Client: How does a small helical binder cover a greasy surface while accommodating the charged residues around it? My target is large ribosomal subunit protein uL10 from Candidatus Peregrinibacteria.

Target: MALTRSQKADQLKKINENLKKAASVMFAQYRGSTVQSISDLRKKLKNAEAELHIPKKTLLKRALEEQKLPFPQDKAFEGPIATIFSYGDPLTGAQITLKFGKEHPEIFLTGGIFEKQTLSSQQAVSFAMIPGRNALLTIFAGMVRSPLLQFAGSLRNPLQSFVRGTAELAKQKKVTM

Starting minibinder: SNPFEILSLRELLRMYLYFGDAIANGEEVSEEEFEALARDADSPERAEAVRRFYELFRELMRRLRQ

The predicted pose of the binder on its target:
């Protein structure tokens, strides 16, 4: 028996609440993983202000629509998909999942949502590799002390497609004004 | 001291991502994009930090394209 109308409404409400709280959302495939592996990953995420859930895909897609968030590509939803909400640090869920996947290669990032834009699988991996707050502050402090730093080398190629999409939206707003 | 310490991680990530786009595409990041980041800041102090970053970034890109 599928969920009742009341049960679907409760799950949808919960997903919406999680989406409102989350700083980022990551998607990971877990086909062929053990129950123990998923349980271990869930524990690591919970200890870091993140949660792993496996909602019905139709309810997740409906919740994303209600929050006016973009739909990930169909490839991000192929097979058994875990949804990972990061509530504090937006990088945490992606970083923990990527690190966990080094020992459990059947668990890997397939996409995500950050700043109202979708991330491809490659973009989600690159997102997980972004240095944390202290490292970012060190990079920016180097720019203040020496404008001729080799700063460009450290930023080359990460998330190029995501950054281009953000720039396109900004250009579109300028044109319409 | 680090003038960007007032910025949240979210704000730092947005600057990092916009900065990377300009380098990857060989384009200047437009003033409109950085003003959008500054407008999204939670305070005038944070907005000023974003604008200072933009000034430094413009100078870096100018020198890298020589």
């Amino acid at each position: 028996m599928a969920l009742t109308r009341s049960q679907k409404a409760d799950q949808l409400k919960k997903i919406n609440e999680n989406l409102k709280k989350a700083a980022s959302v990551m998607f990971a495939q877990y086909r062929g993983s053990t129950v123990q592996s998923i349980s271990d990953l869930r524990k690591k995420l919970k200890n870091a202000e993140a949660e792993l859930h496996i909602p019905k895909k139709t309810l997740l897609k409906r919740a994303l629509e209600e929050q006016k968030l973009p739909f990930p590509q169909d490839k991000a939803f192929e097979g058994p998909i875990a949804t990972i909400f990061s509530y504090g640090d937006p990088l945490t869920g992606a970083q923990i999942t990527l690190k966990f996947g080094k020992e459990h290669p059947e668990i890997f990032l397939t996409g995500g949502i950050f700043e109202k834009q979708t991330l491809s699988s490659q973009q989600a991996v690159s997102f997980a590799m972004i240095p944390g707050r202290n490292a970012l502050l060190t990079i920016f402090a180097g720019m203040v002390r020496s404008p001729l730093l080799q700063f460009a080398g450290s930023l080359r190629n990460p998330l190029q497609s995501f950054v281009r999409g953000t720039a396109e939206l900004a250009k579109q707003k300028k044109v319409t004004m | 001291s680090n003038p960007f310490e007032i910025l949240s991680l979210r704000e730092l990530l947005r600057m990092y991502l916009y900065f990377g786009d300009a380098i990857a595409n060989g384009e200047e990041v437009s003033e409109e994009e950085f003003e959008a980041l500054a407008r999204d800041a939670d305070s005038p102090e944070r907005a000023e930090a974003v604008r200072r970053f933009y000034e430094l970034f413009r100078e870096l890109m100018r020198r890298l394209r020589q």

Consultant: All structures and binding outcomes here are computed predictions, not measurements. The binder has 66 residues, so higher numbers belong to the target. Its first helix lies across target Phe114, Ile130, Leu136 and Phe140, with Glu115 and Arg133 alongside. We'll call the best design so far the incumbent.

Client: If p.Phe4Trp/p.Leu9Lys/p.Arg10Tyr/p.Tyr18Thr were built, would it beat the starting design?

Consultant: Probably not; it is predicted to fall far short, with no reliable placement. Leu9, against target Pro90 and Arg133, becomes positively charged, and Arg10 can no longer pair its charge with Glu115. Either could hurt, as could extra bulk beside Phe140.

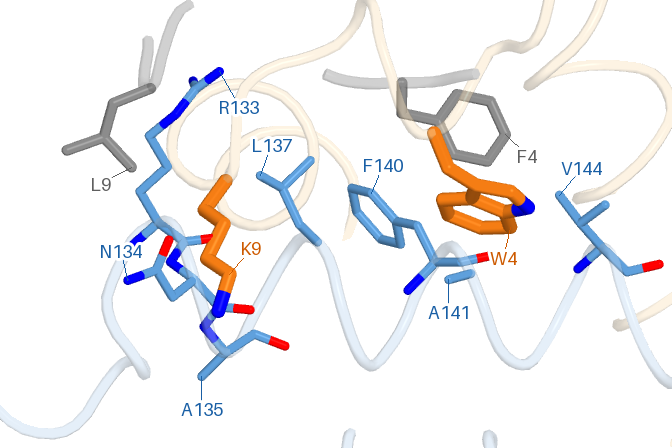
Overlay of p.Leu9Lys/p.Phe4Trp on the earlier pose, with old side chains gray, new ones orange and target residues, including Arg133 and Phe140, blue. Throughout, dashed lines are the polar contacts of just the one model drawn; the text goes by what most predictions agree on, which may be fewer bonds.

Client: Is it true, as my colleague thinks, that p.Leu12Ile/p.Met15Phe binds more poorly?

Consultant: Yes, far more poorly in the prediction, which finds no settled pose. Leu12 nestles among target Arg133, Leu136, Leu137 and Phe140, and Met15 meets Phe140. Branching nearer the backbone, or a rigid ring, may spoil that fit.

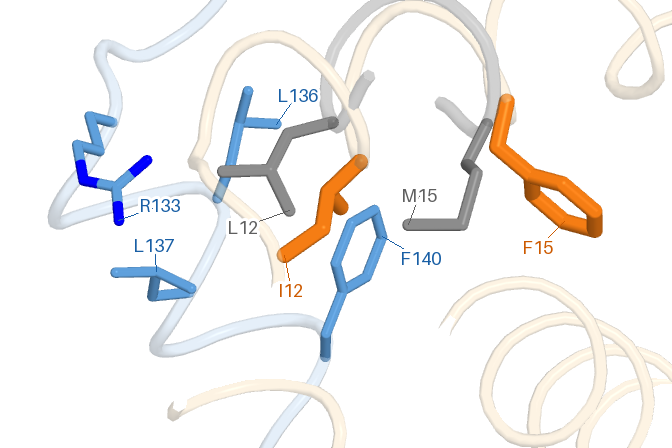
Overlay of p.Leu12Ile/p.Met15Phe on the earlier pose, beside target Leu137 and Phe140.

Client: Suppose someone swaps in p.Leu9Phe/p.Leu12Asn/p.Leu13Pro/p.Arg63Met. Is that an upgrade?

Consultant: No, a large predicted downgrade, with uncertain docking. All three leucines rest on the target. Asparagine brings a polar amide into greasy surroundings, and proline probably disrupts the first helix.

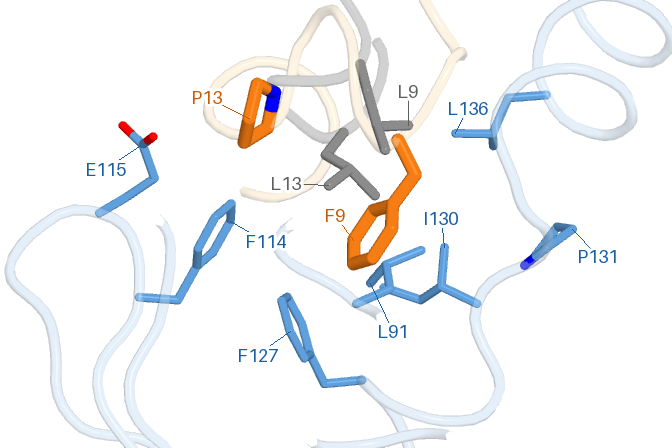
Overlay of p.Leu9Phe/p.Leu13Pro on the earlier pose, beside target Leu91, Phe114 and Ile130.

Client: Would p.Arg10Glu/p.Leu13Met/p.Asp21Ile/p.Glu32Asn beat the incumbent?

Consultant: Probably not; it is expected to trail badly, and no clear pose emerges. Reversing Arg10's charge plausibly turns attraction to target Glu115 into repulsion, although Leu13's packing and Asp21's contact with Val163 are also at stake.

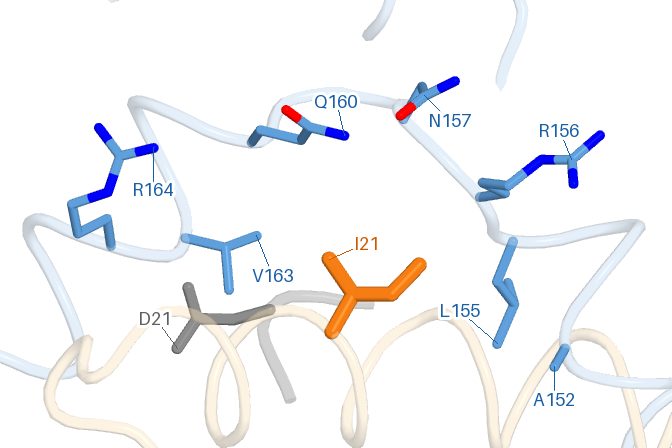
Overlay of p.Asp21Ile on the earlier pose, near target Gln160 and Val163.

Client: My colleague suspects p.Arg10Asn/p.Asn25Glu weakens binding. Do you agree?

Consultant: Yes, predicted binding is weaker and the placement doubtful. Asn25 has no lasting target contact, so the likelier cause is losing Arg10's salt bridge to Glu115, which short, neutral asparagine cannot replace.

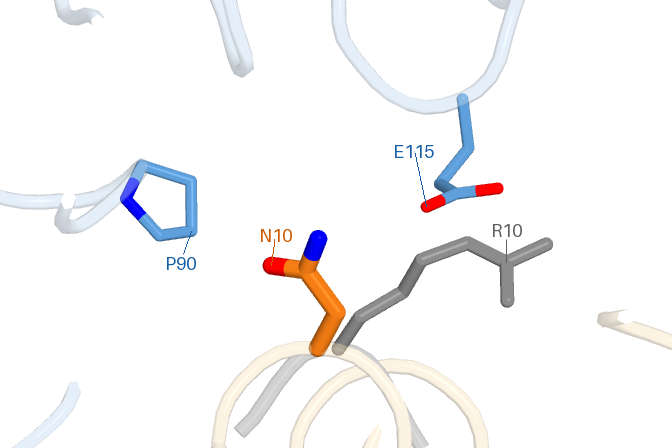
The p.Arg10Asn substitution beside target Pro90 and Glu115.

Client: Would swapping in p.Phe19Val/p.Gly20Gln/p.Val29Pro be an upgrade?

Consultant: Yes, a predicted upgrade, making it the incumbent. Phe19 and Gly20 only graze target Leu155. In the shifted pose, Val19 meets Phe151, while Gln20 hydrogen-bonds to Ser126 and lies against Leu159, which binder Leu17 leaves. Position 29 stays off the interface. The new contacts may help, but no substitution is isolated.

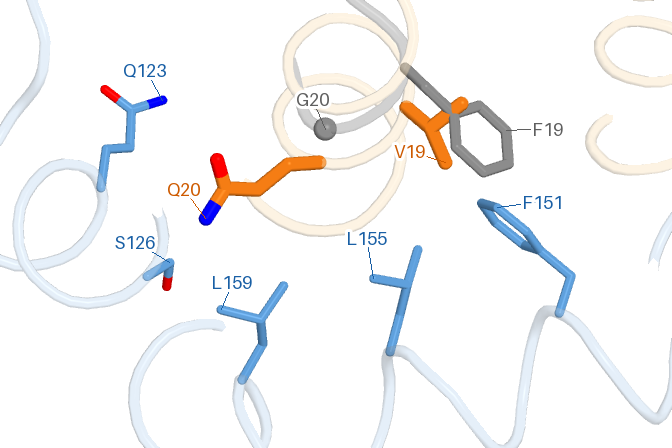
The p.Gly20Gln/p.Phe19Val substitutions with target Ser126, Phe151 and Leu159.

Client: Assuming p.Leu13Ile were built, would it outdo that?

Consultant: Most likely, yes; it is predicted to bind better and is carried forward. Isoleucine keeps target Pro90, Leu91, Phe114 and Ile130 but gives up Phe127 and Leu136. The binder resettles, bringing Tyr16 onto Pro131 and Glu5 onto Leu137. Since the two side chains are isomers, shape presumably makes the difference.

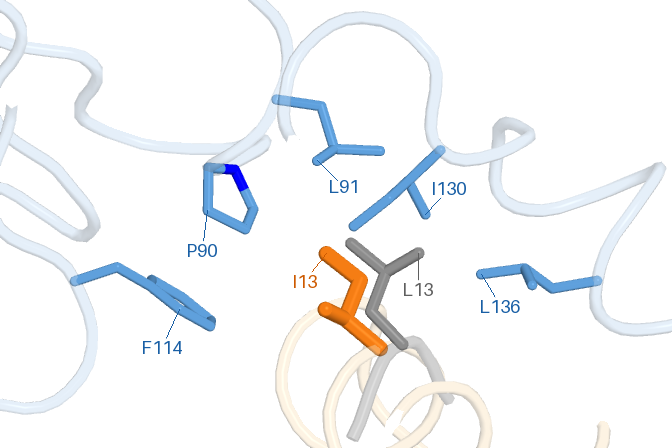
The p.Leu13Ile substitution among target Pro90, Leu91, Phe114 and Ile130.

Client: Does p.Met15Leu/p.Leu17Met bind more poorly, as my colleague believes?

Consultant: No, modelled binding is stronger, and it becomes the incumbent. Position 15 keeps target Phe140, which Tyr16 also reaches as the pose moves. Position 17 trades Phe162 for Phe114, Phe127 and Ile130, a hydrophobic cluster that flexible methionine may fit better.

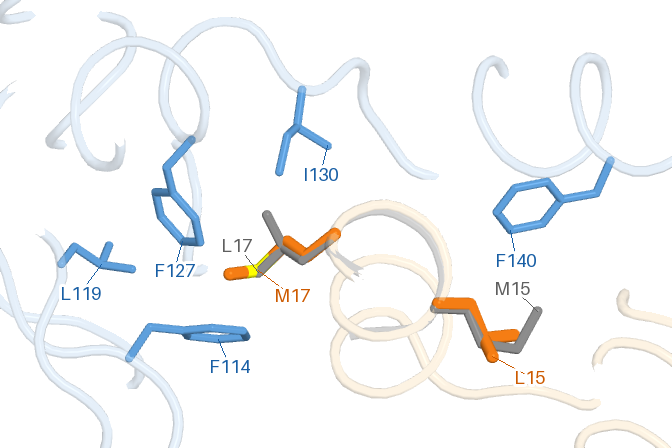
The p.Leu17Met/p.Met15Leu substitutions with target Phe114, Phe127, Ile130 and Phe140.

Client: Suppose we take p.Glu5Pro/p.Ser8Tyr/p.Leu56Arg/p.Arg63Met. An upgrade?

Consultant: No, a predicted downgrade. Leu56 covers target Met143 and Val144; arginine keeps Met143 and hydrogen-bonds to its backbone, but leaves Val144. Binder Asn2 also loses its hydrogen bond to Leu137. These losses, with a charge on a greasy patch, may outweigh Met63's new contact with Leu148.

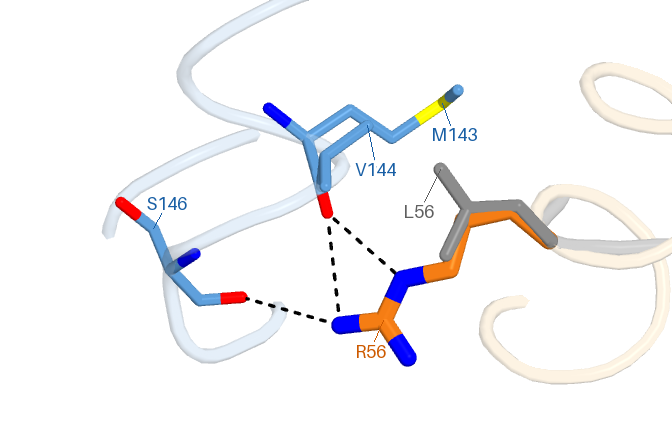
The p.Leu56Arg substitution beside target Met143 and Val144.

Client: Would p.Ile6Val/p.Met17Leu/p.Asp40Glu come out ahead?

Consultant: Probably not; predicted binding falls short. Leucine at 17 keeps target Ile130 but loses Phe114 and Phe127. That seems the likeliest cause, since position 6 stays off the target and position 40 remains a negative charge near Glu115.

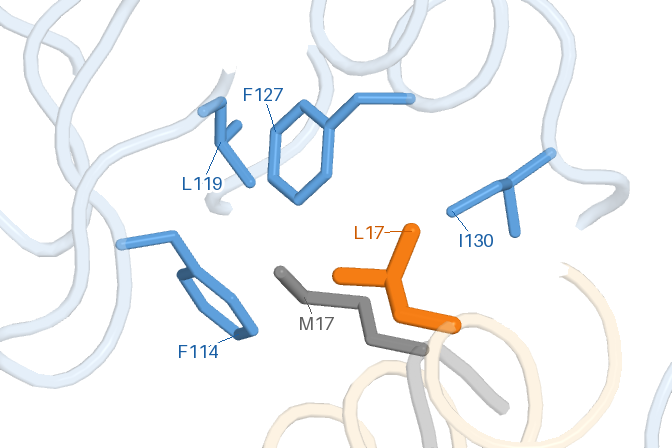
The p.Met17Leu substitution with target Phe114, Phe127 and Ile130.

Client: My colleague expects poorer binding from p.Leu12Gln/p.Phe57Tyr/p.Leu64Trp. Your opinion?

Consultant: The prediction agrees, by a wide margin. Gln12 retains target Leu137 and Phe140 but drops Arg133 and Leu136, while binder Leu15 and Tyr16 lose Phe140. Position 57 nearly leaves Met143, though Trp64 gains Leu148. A polar group probably sits badly in the interface's hydrophobic centre.

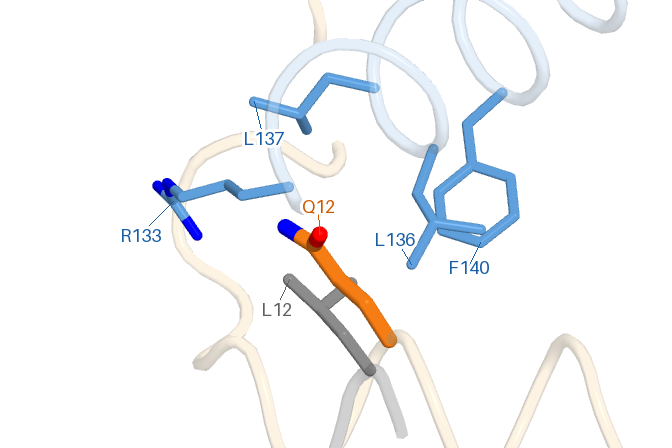
The p.Leu12Gln substitution among target Arg133, Leu136, Leu137 and Phe140.

Client: Would p.Asn2Phe/p.Leu7Ala be a step up?

Consultant: No, a large predicted step down, without a dependable pose. Phenylalanine's side chain cannot reproduce Asn2's hydrogen bond to the backbone of target Leu137. Leu7 bonds to Arg133 through its own backbone, which alanine retains, so any harm there may be indirect.

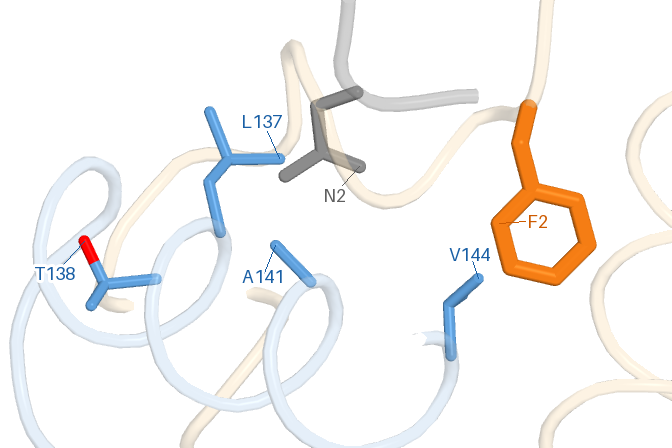
Overlay of p.Asn2Phe on the earlier pose, near target Leu137 and Ala141.

Client: If built, would p.Phe4Met/p.Arg14Asn/p.Met17Leu/p.Phe57Leu beat the incumbent?

Consultant: Probably not; it is expected to bind less well. Position 14 loses its salt bridge to target Glu115, position 4 loses Val144, and position 57 scarcely reaches Met143. As the pose shifts, position 17 leaves its cluster for Leu159 and Val163. Any of these could contribute.

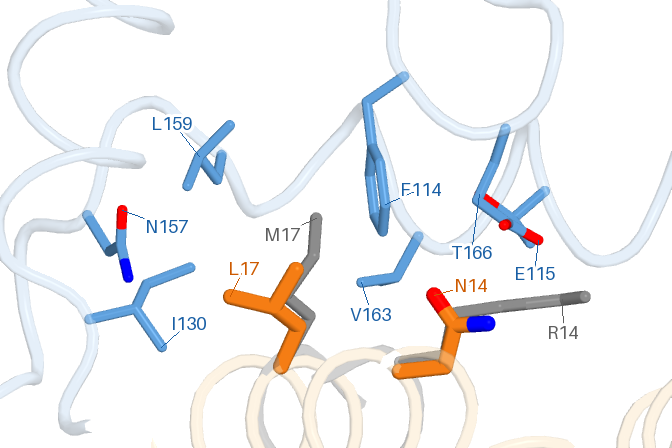
The p.Met17Leu/p.Arg14Asn substitutions with target Phe114, Glu115, Leu159 and Val163.

Client: Is p.Leu9Ile/p.Arg10Met/p.Ile13His/p.Arg14Ser a weaker binder, as my colleague supposes?

Consultant: Yes, much weaker as modelled. Neither replacement for arginine can form a salt bridge with target Glu115. Position 9 loses Asp89 and Pro90, and the more polar His13 loses Pro90 and Phe114. Charge pairing and packing probably both suffer.

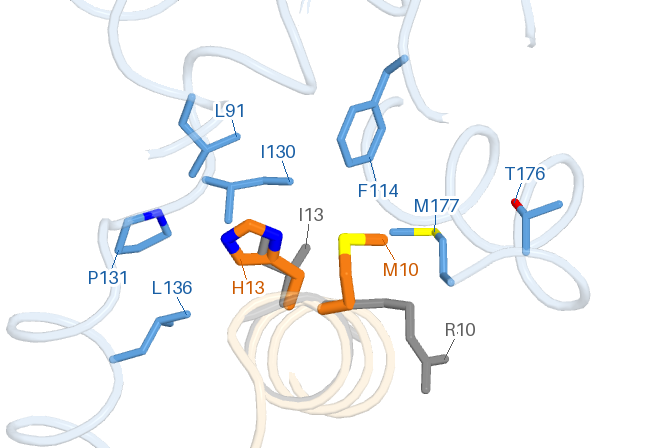
The p.Ile13His/p.Arg10Met substitutions with target Leu91, Phe114 and Ile130.

Client: Suppose someone introduces p.Leu7Thr/p.Ser8Lys/p.Leu12Met/p.Leu60Ala. An improvement?

Consultant: No, a steep predicted decline, with no trustworthy pose to explain it. Methionine may fit Leu12's niche poorly, Lys8 adds positive charge near target Arg133, and alanine shortens the side chain that meets Pro147.

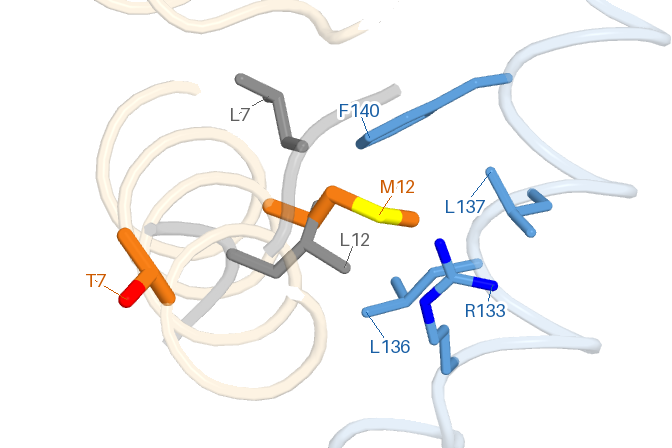
The p.Leu12Met/p.Leu7Thr substitutions beside target Arg133, Leu136 and Phe140.

Client: Would p.Phe4Tyr/p.Leu7Ile/p.Tyr16Leu/p.Leu56Val overtake the incumbent?

Consultant: Probably not; it is predicted to lag far behind. Position 7 keeps its backbone bond, but position 16 exchanges target Ile130 and Pro131 for Leu159. Tyr4 leaves Val144, which Val56 only brushes. Binder Leu12, Ile13 and Met17 also shed contacts, suggesting a poorer seating of the whole helix.

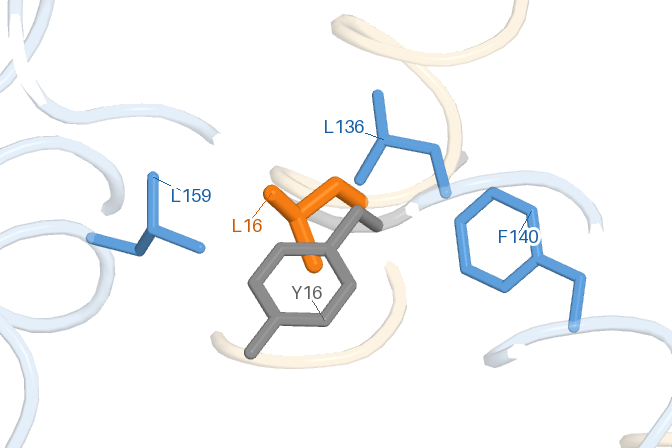
The p.Tyr16Leu substitution with target Leu136, Phe140 and Leu159.

Client: My colleague thinks p.Tyr18Met/p.Ile23Leu/p.Asn25Ser/p.Leu60Ile binds more poorly. Is that so?

Consultant: No, it is predicted to bind more strongly and takes over as incumbent. The pose shifts, and position 60 moves from target Pro147 to Met143. The other three lack steady target contacts before and after, so contacts cannot explain any part they play.

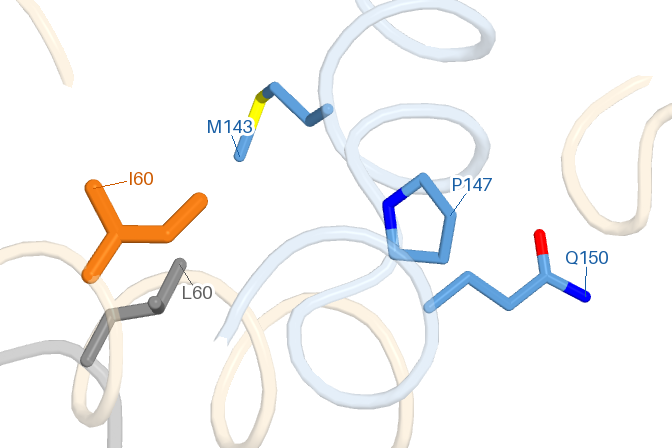
The p.Leu60Ile substitution beside target Met143 and Pro147.

Client: Would swapping in p.Glu5Leu be an upgrade?

Consultant: No, more of a wash in the prediction, so the incumbent stays. Leucine adds packing against target Leu137 and keeps the backbone hydrogen bond to Arg133, suggesting that the backbone matters most here.

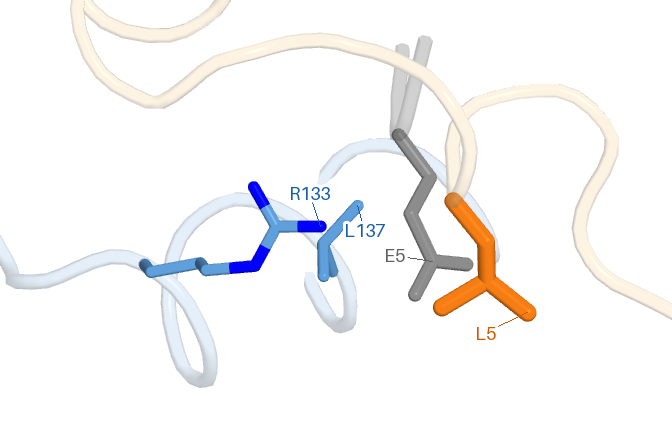
The p.Glu5Leu substitution beside target Arg133 and Leu137.

Client: Which design is best overall?

Consultant: The one carrying p.Leu13Ile/p.Met15Leu/p.Leu17Met/p.Tyr18Met/p.Phe19Val/p.Gly20Gln/p.Ile23Leu/p.Asn25Ser/p.Val29Pro/p.Leu60Ile. It is predicted to bind far better than the start, with a confidently modelled interface.

Final sequence: SNPFEILSLRELIRLYMMVQDALASGEEPSEEEFEALARDADSPERAEAVRRFYELFREIMRRLRQ

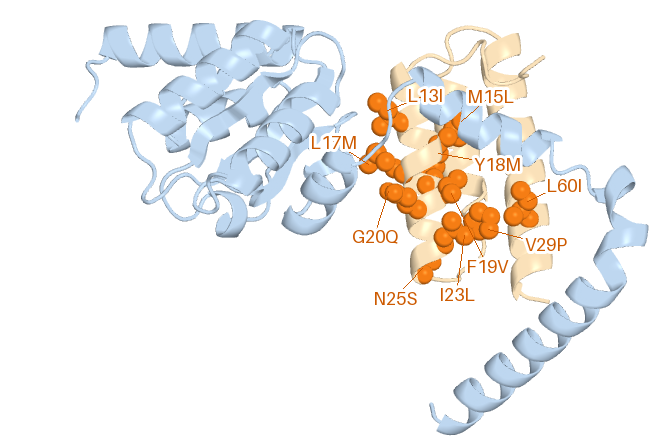
The final complex, with the target pale blue, the binder pale orange and side chains that differ from the start as orange spheres.

Client: So what does this target want?

Consultant: The predictions favor a closely fitted hydrophobic face on the binder's first helix: Leu9 against target Pro90, Leu12 and Tyr16 over Leu136 and Phe140, Leu15 on Phe140, and branched Ile13 and flexible Met17 against Phe114 and Ile130. Of the retained substitutions, only p.Leu13Ile shows a benefit on its own.

Around that face, they favor arginines at 10 and 14 near target Glu115, although only Arg10 keeps its salt bridge in the final model. They also favor an opening loop with Asn2 bonding to Leu137, Phe4 covering Phe140 and Val144, and the backbone at 5 and 7 holding Arg133. Nonpolar side chains at 53, 56, 57 and 60 cover the Met143 and Val144 patch.

With the caution that the evidence comes from combined substitutions, they argue against replacing Leu12, putting polar residues or proline in the hydrophobic face, shrinking Tyr16, returning to leucine at 17, or removing the positive charge facing Glu115.